Designing a minibinder against HypC

The surface that the binder covers on the hydrogenase assembly protein HypC takes in several strands, their neighbouring loops and one face of a helical stretch near the C-terminus. The 69-residue binder meets it with its second and third helices.

The target sequence: MCLGIPAKIIEVDRENGVAVVDVFGNKAEVDITLVEDVEPGDYVMVHAGAAIAKVDEEQWKESFEMWKQVLEAVNREYERLYGNQSEA

The starting design: SNEKLIKLKKEVYEIVKSGKDEDVDKAIEIIREVKEELVEANKNDDPEAGIIALTLLEELIIFLIKKNQ

Structure prediction before any mutation:
């Protein structure tokens, strides 16, 4: 498993060394000073608030699917433990 | 909310620092709260809160992966 969370660059603020990324449909601001020449539409891996690597779309998709499966498994375990409420 | 994120940061720090097996159920519960804060940050167009929530989510997921051996 590749280190970090897969994200997609939405906007870049080079003057401040940050970018807004999309992670699982949510926006987050990340430090981009560790990677070079990111642009909107680029795929990156995020760890501890920073983009730590640029990746191609195939690498991004593999990481995304793995994270999605992990989050779905966690949600199933939550429902098992806390007995929920599917549609209440 | 910022106050809830601060509380969650403390809880996540304690879970990760101690590394105890008994905290697995607590970590699963906190993940739901962290996900709610991530959704809230997105609704409020607050990407700074978003990265805080996302960082906590990552730490909790890594903790659970290590325990799911």
């Amino acid at each position: 498993m590749c280190l970090g969370i897969p994200a997609k660059i939405i906007e870049v603020d080079r003057e401040n060394g940050v970018a807004v990324v999309d992670v699982f449909g949510n926006k987050a601001e990340v430090d981009i000073t560790l990677v070079e020449d990111v642009e909107p539409g680029d795929y990156v891996m995020v760890h501890a608030g920073a983009a730590i690597a640029k990746v191609d779309e195939e690498q991004w998709k593999e990481s995304f699917e793995m994270w999605k499966q992990v989050l779905e498994a966690v949600n199933r375990e939550y429902e098992r433990l806390y007995g929920n409420q599917s549609e209440a | 909310s910022n106050e809830k994120l601060i509380k969650l940061k403390k809880e996540v720090y304690e879970i990760v620092k101690s590394g105890k097996d008994e905290d697995v159920d607590k970590a699963i519960e906190i993940i739901r709260e962290v996900k709610e804060e991530l959704v809230e940050a997105n609704k409020n167009d607050d990407p700074e809160a978003g990265i805080i929530a996302l960082t906590l989510l990552e730490e909790l997921i890594i903790f659970l992966i290590k325990k799911n051996q």

All structures and binding effects described here come from computation, and none from measurement. Each trial edits the binder and is compared with the working design, the best one so far.

1. What does E58D do? The binder's Glu58, on helix 3, rests against the target's Ile5, His47 and Trp67 and hydrogen-bonds to His47. The edit is expected to hurt, and the variant has no reliably predicted placement on the target. Aspartate keeps the charge but is one carbon shorter, so it may fall short of His47.

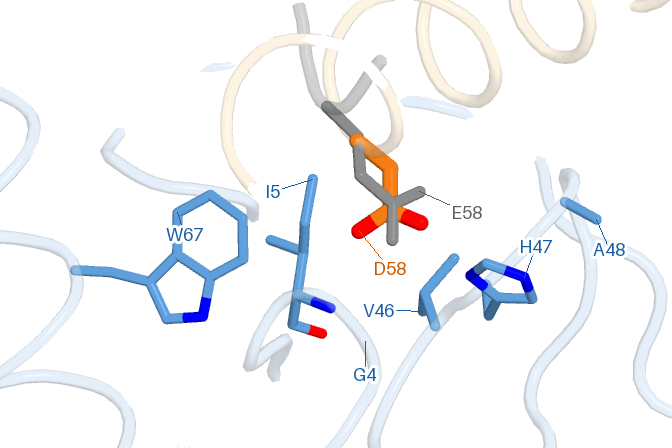
E58D beside the target's Ile5, His47 and Trp67, with the old side chain gray, the new one orange and target residues blue. Dashes in these pictures mark polar contacts in a single prediction; the discussion ignores those that don't recur across predictions.

2. How does T55P fare? The binder's Thr55, also in helix 3, only grazes the target's Ala48 and Gly49. Proline here is expected to hurt, leaving the binding mode uncertain. It lacks the backbone NH that a helix needs, so it probably distorts this one.

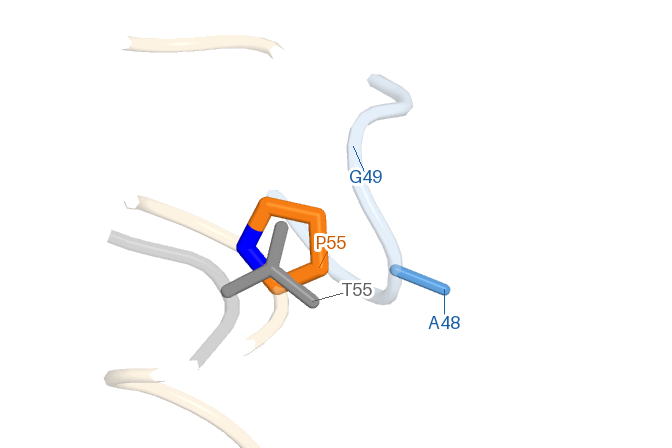
T55P near the target's Ala48 and Gly49.

3. What happens with E58K? This reverses the charge of the binder residue that hydrogen-bonds to the target's His47. It is expected to hurt, and no convincing complex emerges. Lysine is longer and cannot accept a hydrogen bond, either of which may suit the site poorly.

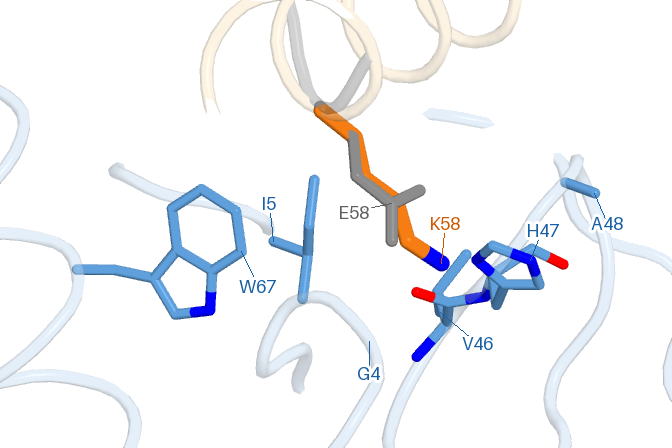
E58K laid onto the earlier design's pose, near the target's Ile5, His47 and Trp67.

4. What comes of E29L? The binder's Glu29, on helix 2, lies against the target's Tyr82. The edit is expected to help and enters the working design. Leu29 touches the same tyrosine, and a nonpolar side chain is plausibly a better partner for the aromatic ring than a carboxylate.

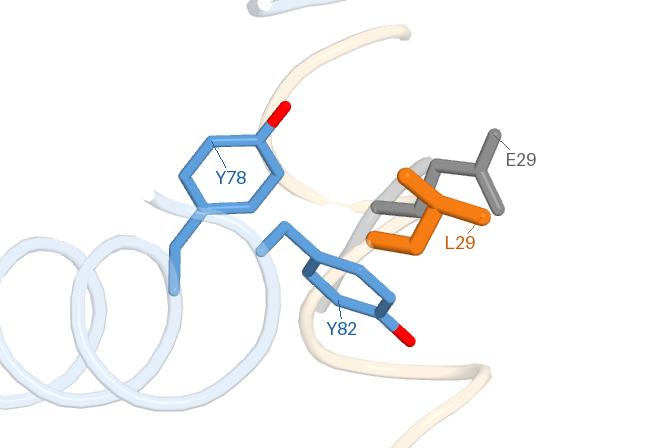
E29L with the target's Tyr78 and Tyr82.

5. Where does E58L lead? In the working design, Glu58 touches the target's Gly4, Ile5, His47 and Trp67, hydrogen-bonding to His47 and the Gly4 backbone. Leucine is expected to hurt badly, and the model cannot place the variant with confidence. A purely hydrocarbon side chain would leave those polar groups without a partner.

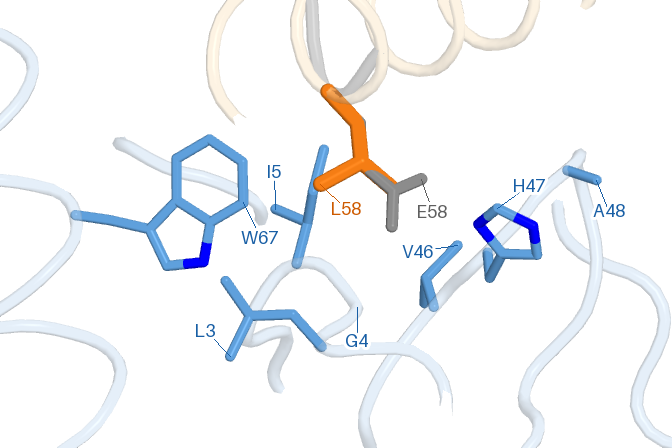
E58L laid onto the earlier design's pose, near the target's Gly4, Ile5, His47 and Trp67.

6. What do D25E and E58D do together? The binder's Asp25 touches the target's Leu81, forms a backbone hydrogen bond with Tyr82 and sits near the like-charged Glu77, while Glu58 bonds to Gly4 and His47. The pair is expected to hurt greatly, with no dependable pose. E58D alone was unfavorable earlier and may account for much of this; the effect of D25E remains unknown.

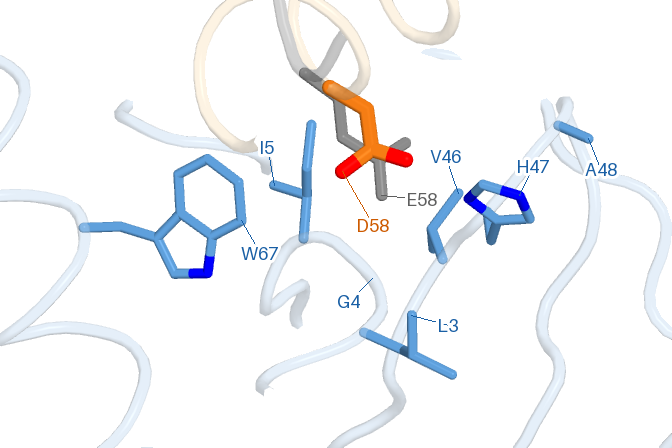
E58D, one of this trial's edits, among the target's Gly4, Ile5, His47 and Trp67.

7. What is the effect of I28L? The binder's Ile28, on helix 2, nestles against the target's Val74, Glu77 and Tyr78. The swap is expected to hurt severely, and the predicted complex becomes unreliable. Leucine is the same size but branches farther from the backbone, which suggests that shape matters here.

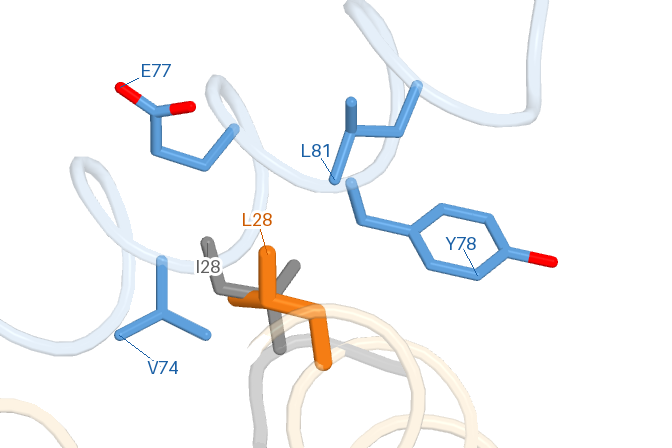
I28L against the target's Val74, Glu77, Tyr78 and Leu81.

8. How does R32P turn out? The binder's Arg32 leans on the target's Tyr78 from within helix 2. This edit is expected to hurt. Pro32 still touches Tyr78, so the contacts offer little explanation, and strain in the helix is the likelier cause.

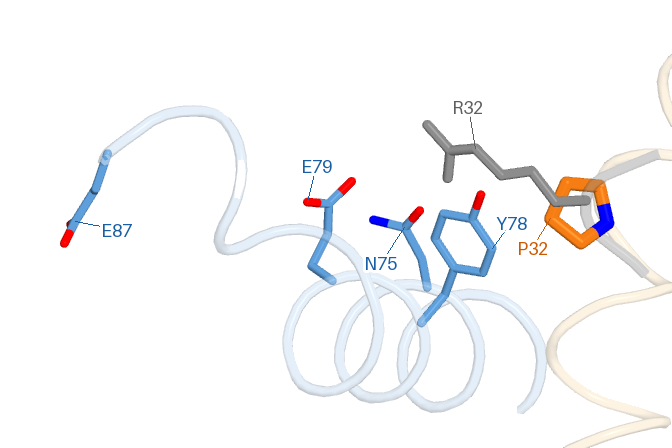
R32P near the target's Asn75, Tyr78 and Glu79.

9. What follows from L54Y? The binder's Leu54, on helix 3, sits against the target's Ile5 and Val23. Tyrosine is expected to hurt. It keeps both contacts, and the binder's Ile62 gains one with the target's Leu3, but the binder's Leu38 and Ile61 lose touch with the target's Asn26 and Leu71, respectively. The larger ring may shift the binder out of its fit.

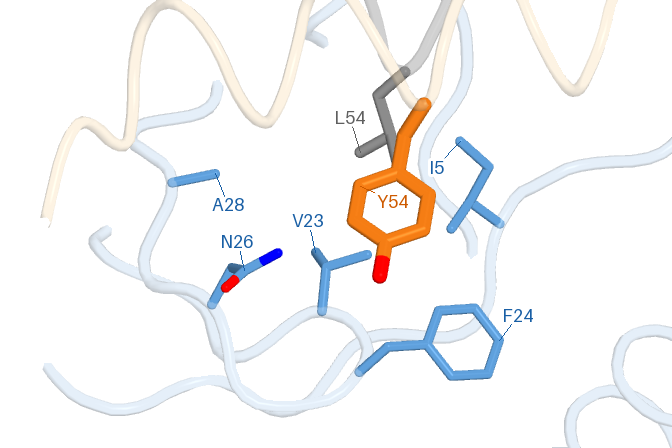
L54Y beside the target's Ile5, Val23 and Phe24.

10. What does E58Q bring? It puts an amide in place of the binder carboxylate that bonds to the target's His47 and Gly4 backbone. The change is expected to help and is carried forward. Gln58 keeps the His47 bond and now hydrogen-bonds to the backbone of the target's Leu3, Val46 and Ala48. Glutamine has glutamate's reach but can donate hydrogen bonds as well as accept them, which probably suits these backbone groups. The binder's Pro47 also regains a backbone hydrogen bond with the target's Glu29.

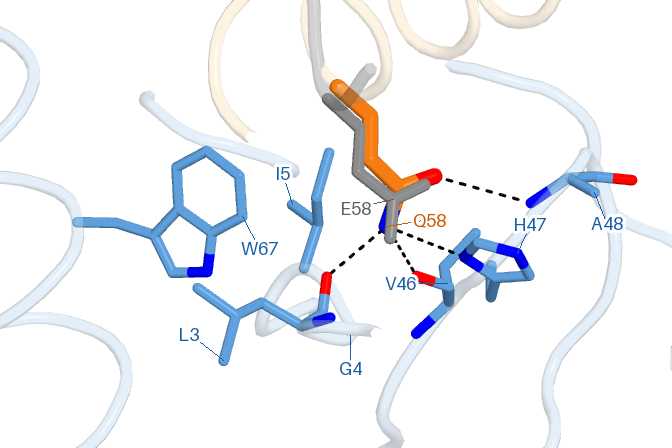
E58Q among the target's Leu3, Val46, His47 and Ala48.

11. What about R32K? In the current model, the binder's Arg32 touches the target's Tyr78, hydrogen-bonds to Asn75 and forms a salt bridge with Glu79. Lysine is expected to make little difference, so arginine stays. Lys32 retains only the Tyr78 contact, implying that the two polar links add little.

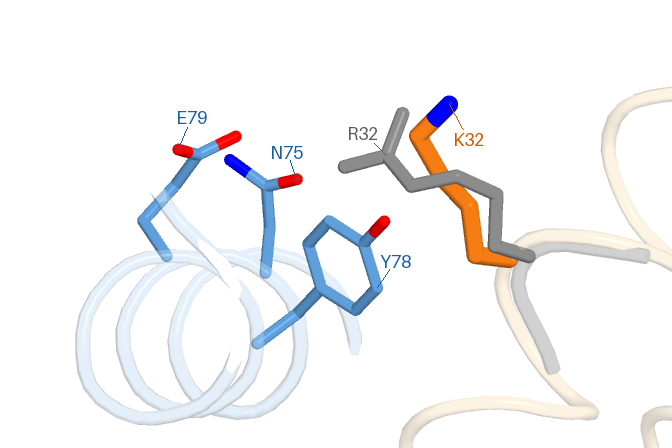
R32K with the target's Asn75, Tyr78 and Glu79.

12. What results from I51G? The binder's Ile51, on helix 3, presses against the target's Ala28, Glu29, Val30 and Gly49. Removing the side chain is expected to help, and the working design adopts it. Gly51 merely brushes the target's Ala28 and Glu29, while the binder's Pro47 gains a contact with the target's Val20. Isoleucine may have crowded the site, with glycine letting the helix settle.

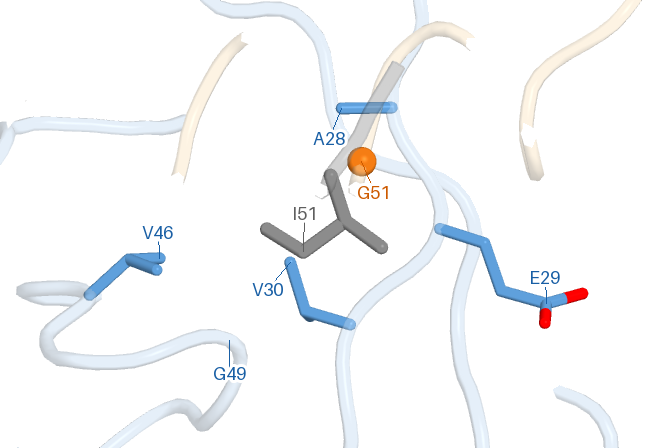
I51G near the target's Ala28, Glu29, Val30 and Gly49.

13. How do I31V and N42S fare as a pair? On helix 2, the binder's Ile31 touches the target's Val74, and its Asn42 touches the target's Asn26 and hydrogen-bonds to the Lys27 backbone. Together the edits are expected to help, and both are kept. The smaller residues preserve those contacts. The binder's Leu29 now reaches the target's Tyr78 and its Leu64 reaches Val74, though its Pro47 leaves Lys27. Closer seating may be the reason, but neither edit can be credited alone.

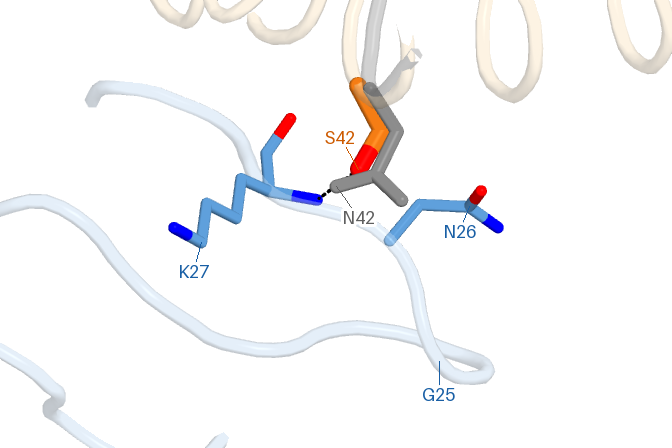
N42S, one of this trial's edits, beside the target's Gly25, Asn26 and Lys27.

14. What does Q58L do? The binder's Gln58 touches the target's Ile5 and hydrogen-bonds to His47 and the backbone of Leu3, Val46 and Ala48. Leucine is expected to hurt a great deal, and no trustworthy pose is found. As in trial 5, the likely cause is the loss of side-chain hydrogen bonding.

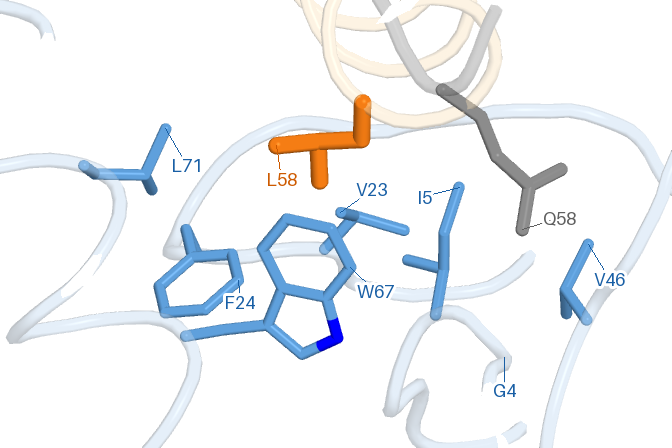
Q58L near the target's Gly4, Ile5, Val46 and Trp67.

15. What happens when S42A and G50R are combined? The binder's Ser42 touches the target's Asn26 and bonds to the Lys27 backbone, while its Gly50 just skims the target's Lys27 and Ala28. The combination is expected to hurt heavily, leaving the binder's position unresolved. Alanine removes a hydroxyl, and arginine adds bulk and positive charge near a lysine; either or both could be responsible.

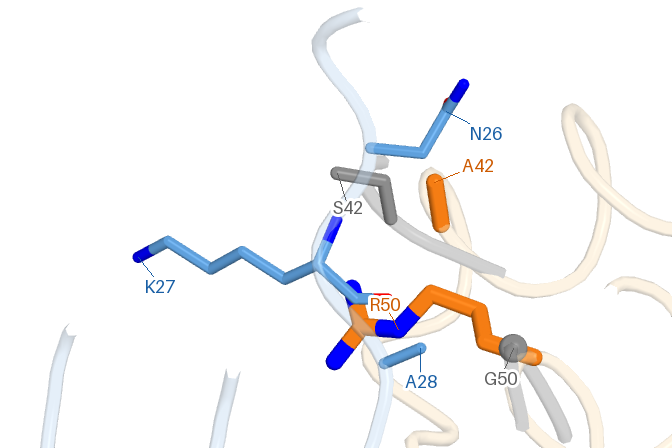
G50R and S42A beside the target's Asn26, Lys27 and Ala28.

16. How does I61M turn out? The binder's Ile61, on helix 3, fits against the target's Trp67, Val70 and Leu71. Methionine is expected to hurt. It keeps all three contacts and adds Val74, while the binder's Leu54 gains the target's Ala28 and its Ile65 gains Trp67 and Val70. These gains do not explain the result, though a more flexible side chain may cost more to hold in place.

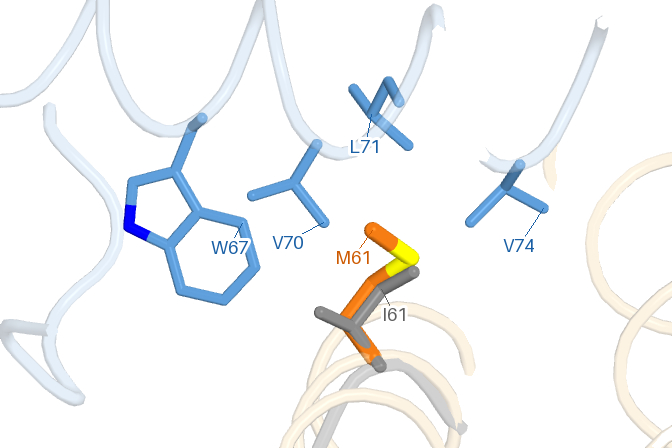
I61M against the target's Trp67, Val70, Leu71 and Val74.

The best design overall comes from trial 13 and carries E29L, I31V, N42S, I51G and E58Q. It is predicted to bind far better than the starting design, with a confidently modelled interface.

Its sequence: SNEKLIKLKKEVYEIVKSGKDEDVDKAILIVREVKEELVEASKNDDPEAGGIALTLLQELIIFLIKKNQ

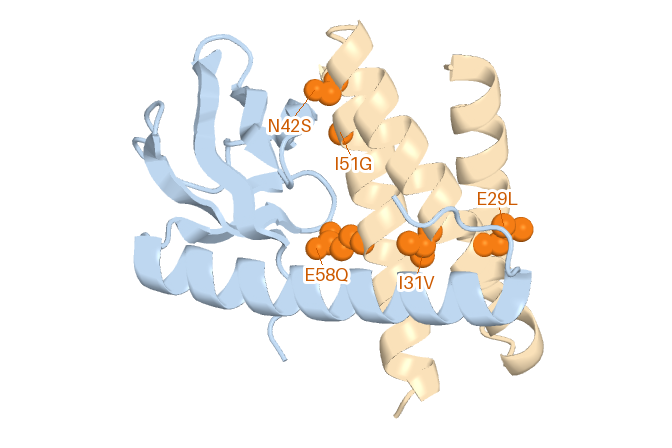
The whole final complex, with the target pale blue, the binder pale orange and side chains that differ from the start as orange spheres.

What does HypC want from a binder? At binder position 58, the predictions favor glutamine, a neutral hydrogen-bonding group that reaches the target's His47 and nearby backbone. Glutamate is second best, and aspartate, lysine and leucine are all disfavored.

Along the target's helical face, from Trp67 to Tyr82, the predictions favor well-fitted nonpolar side chains on the binder: isoleucine over leucine at 28, leucine over glutamate at 29 and isoleucine over methionine at 61. Arginine and lysine do about equally well at 32.

Against the target's strands, modest size is favored, with leucine over tyrosine at binder position 54 and glycine over isoleucine at 51. The binder's Ser42 and Pro47 hydrogen-bond to the target's backbone here, although Ser42 is supported only in combination with Val31. The predictions argue against proline at 32 or 55, against pairing Ala42 with Arg50, and against assuming that more contacts make a better design.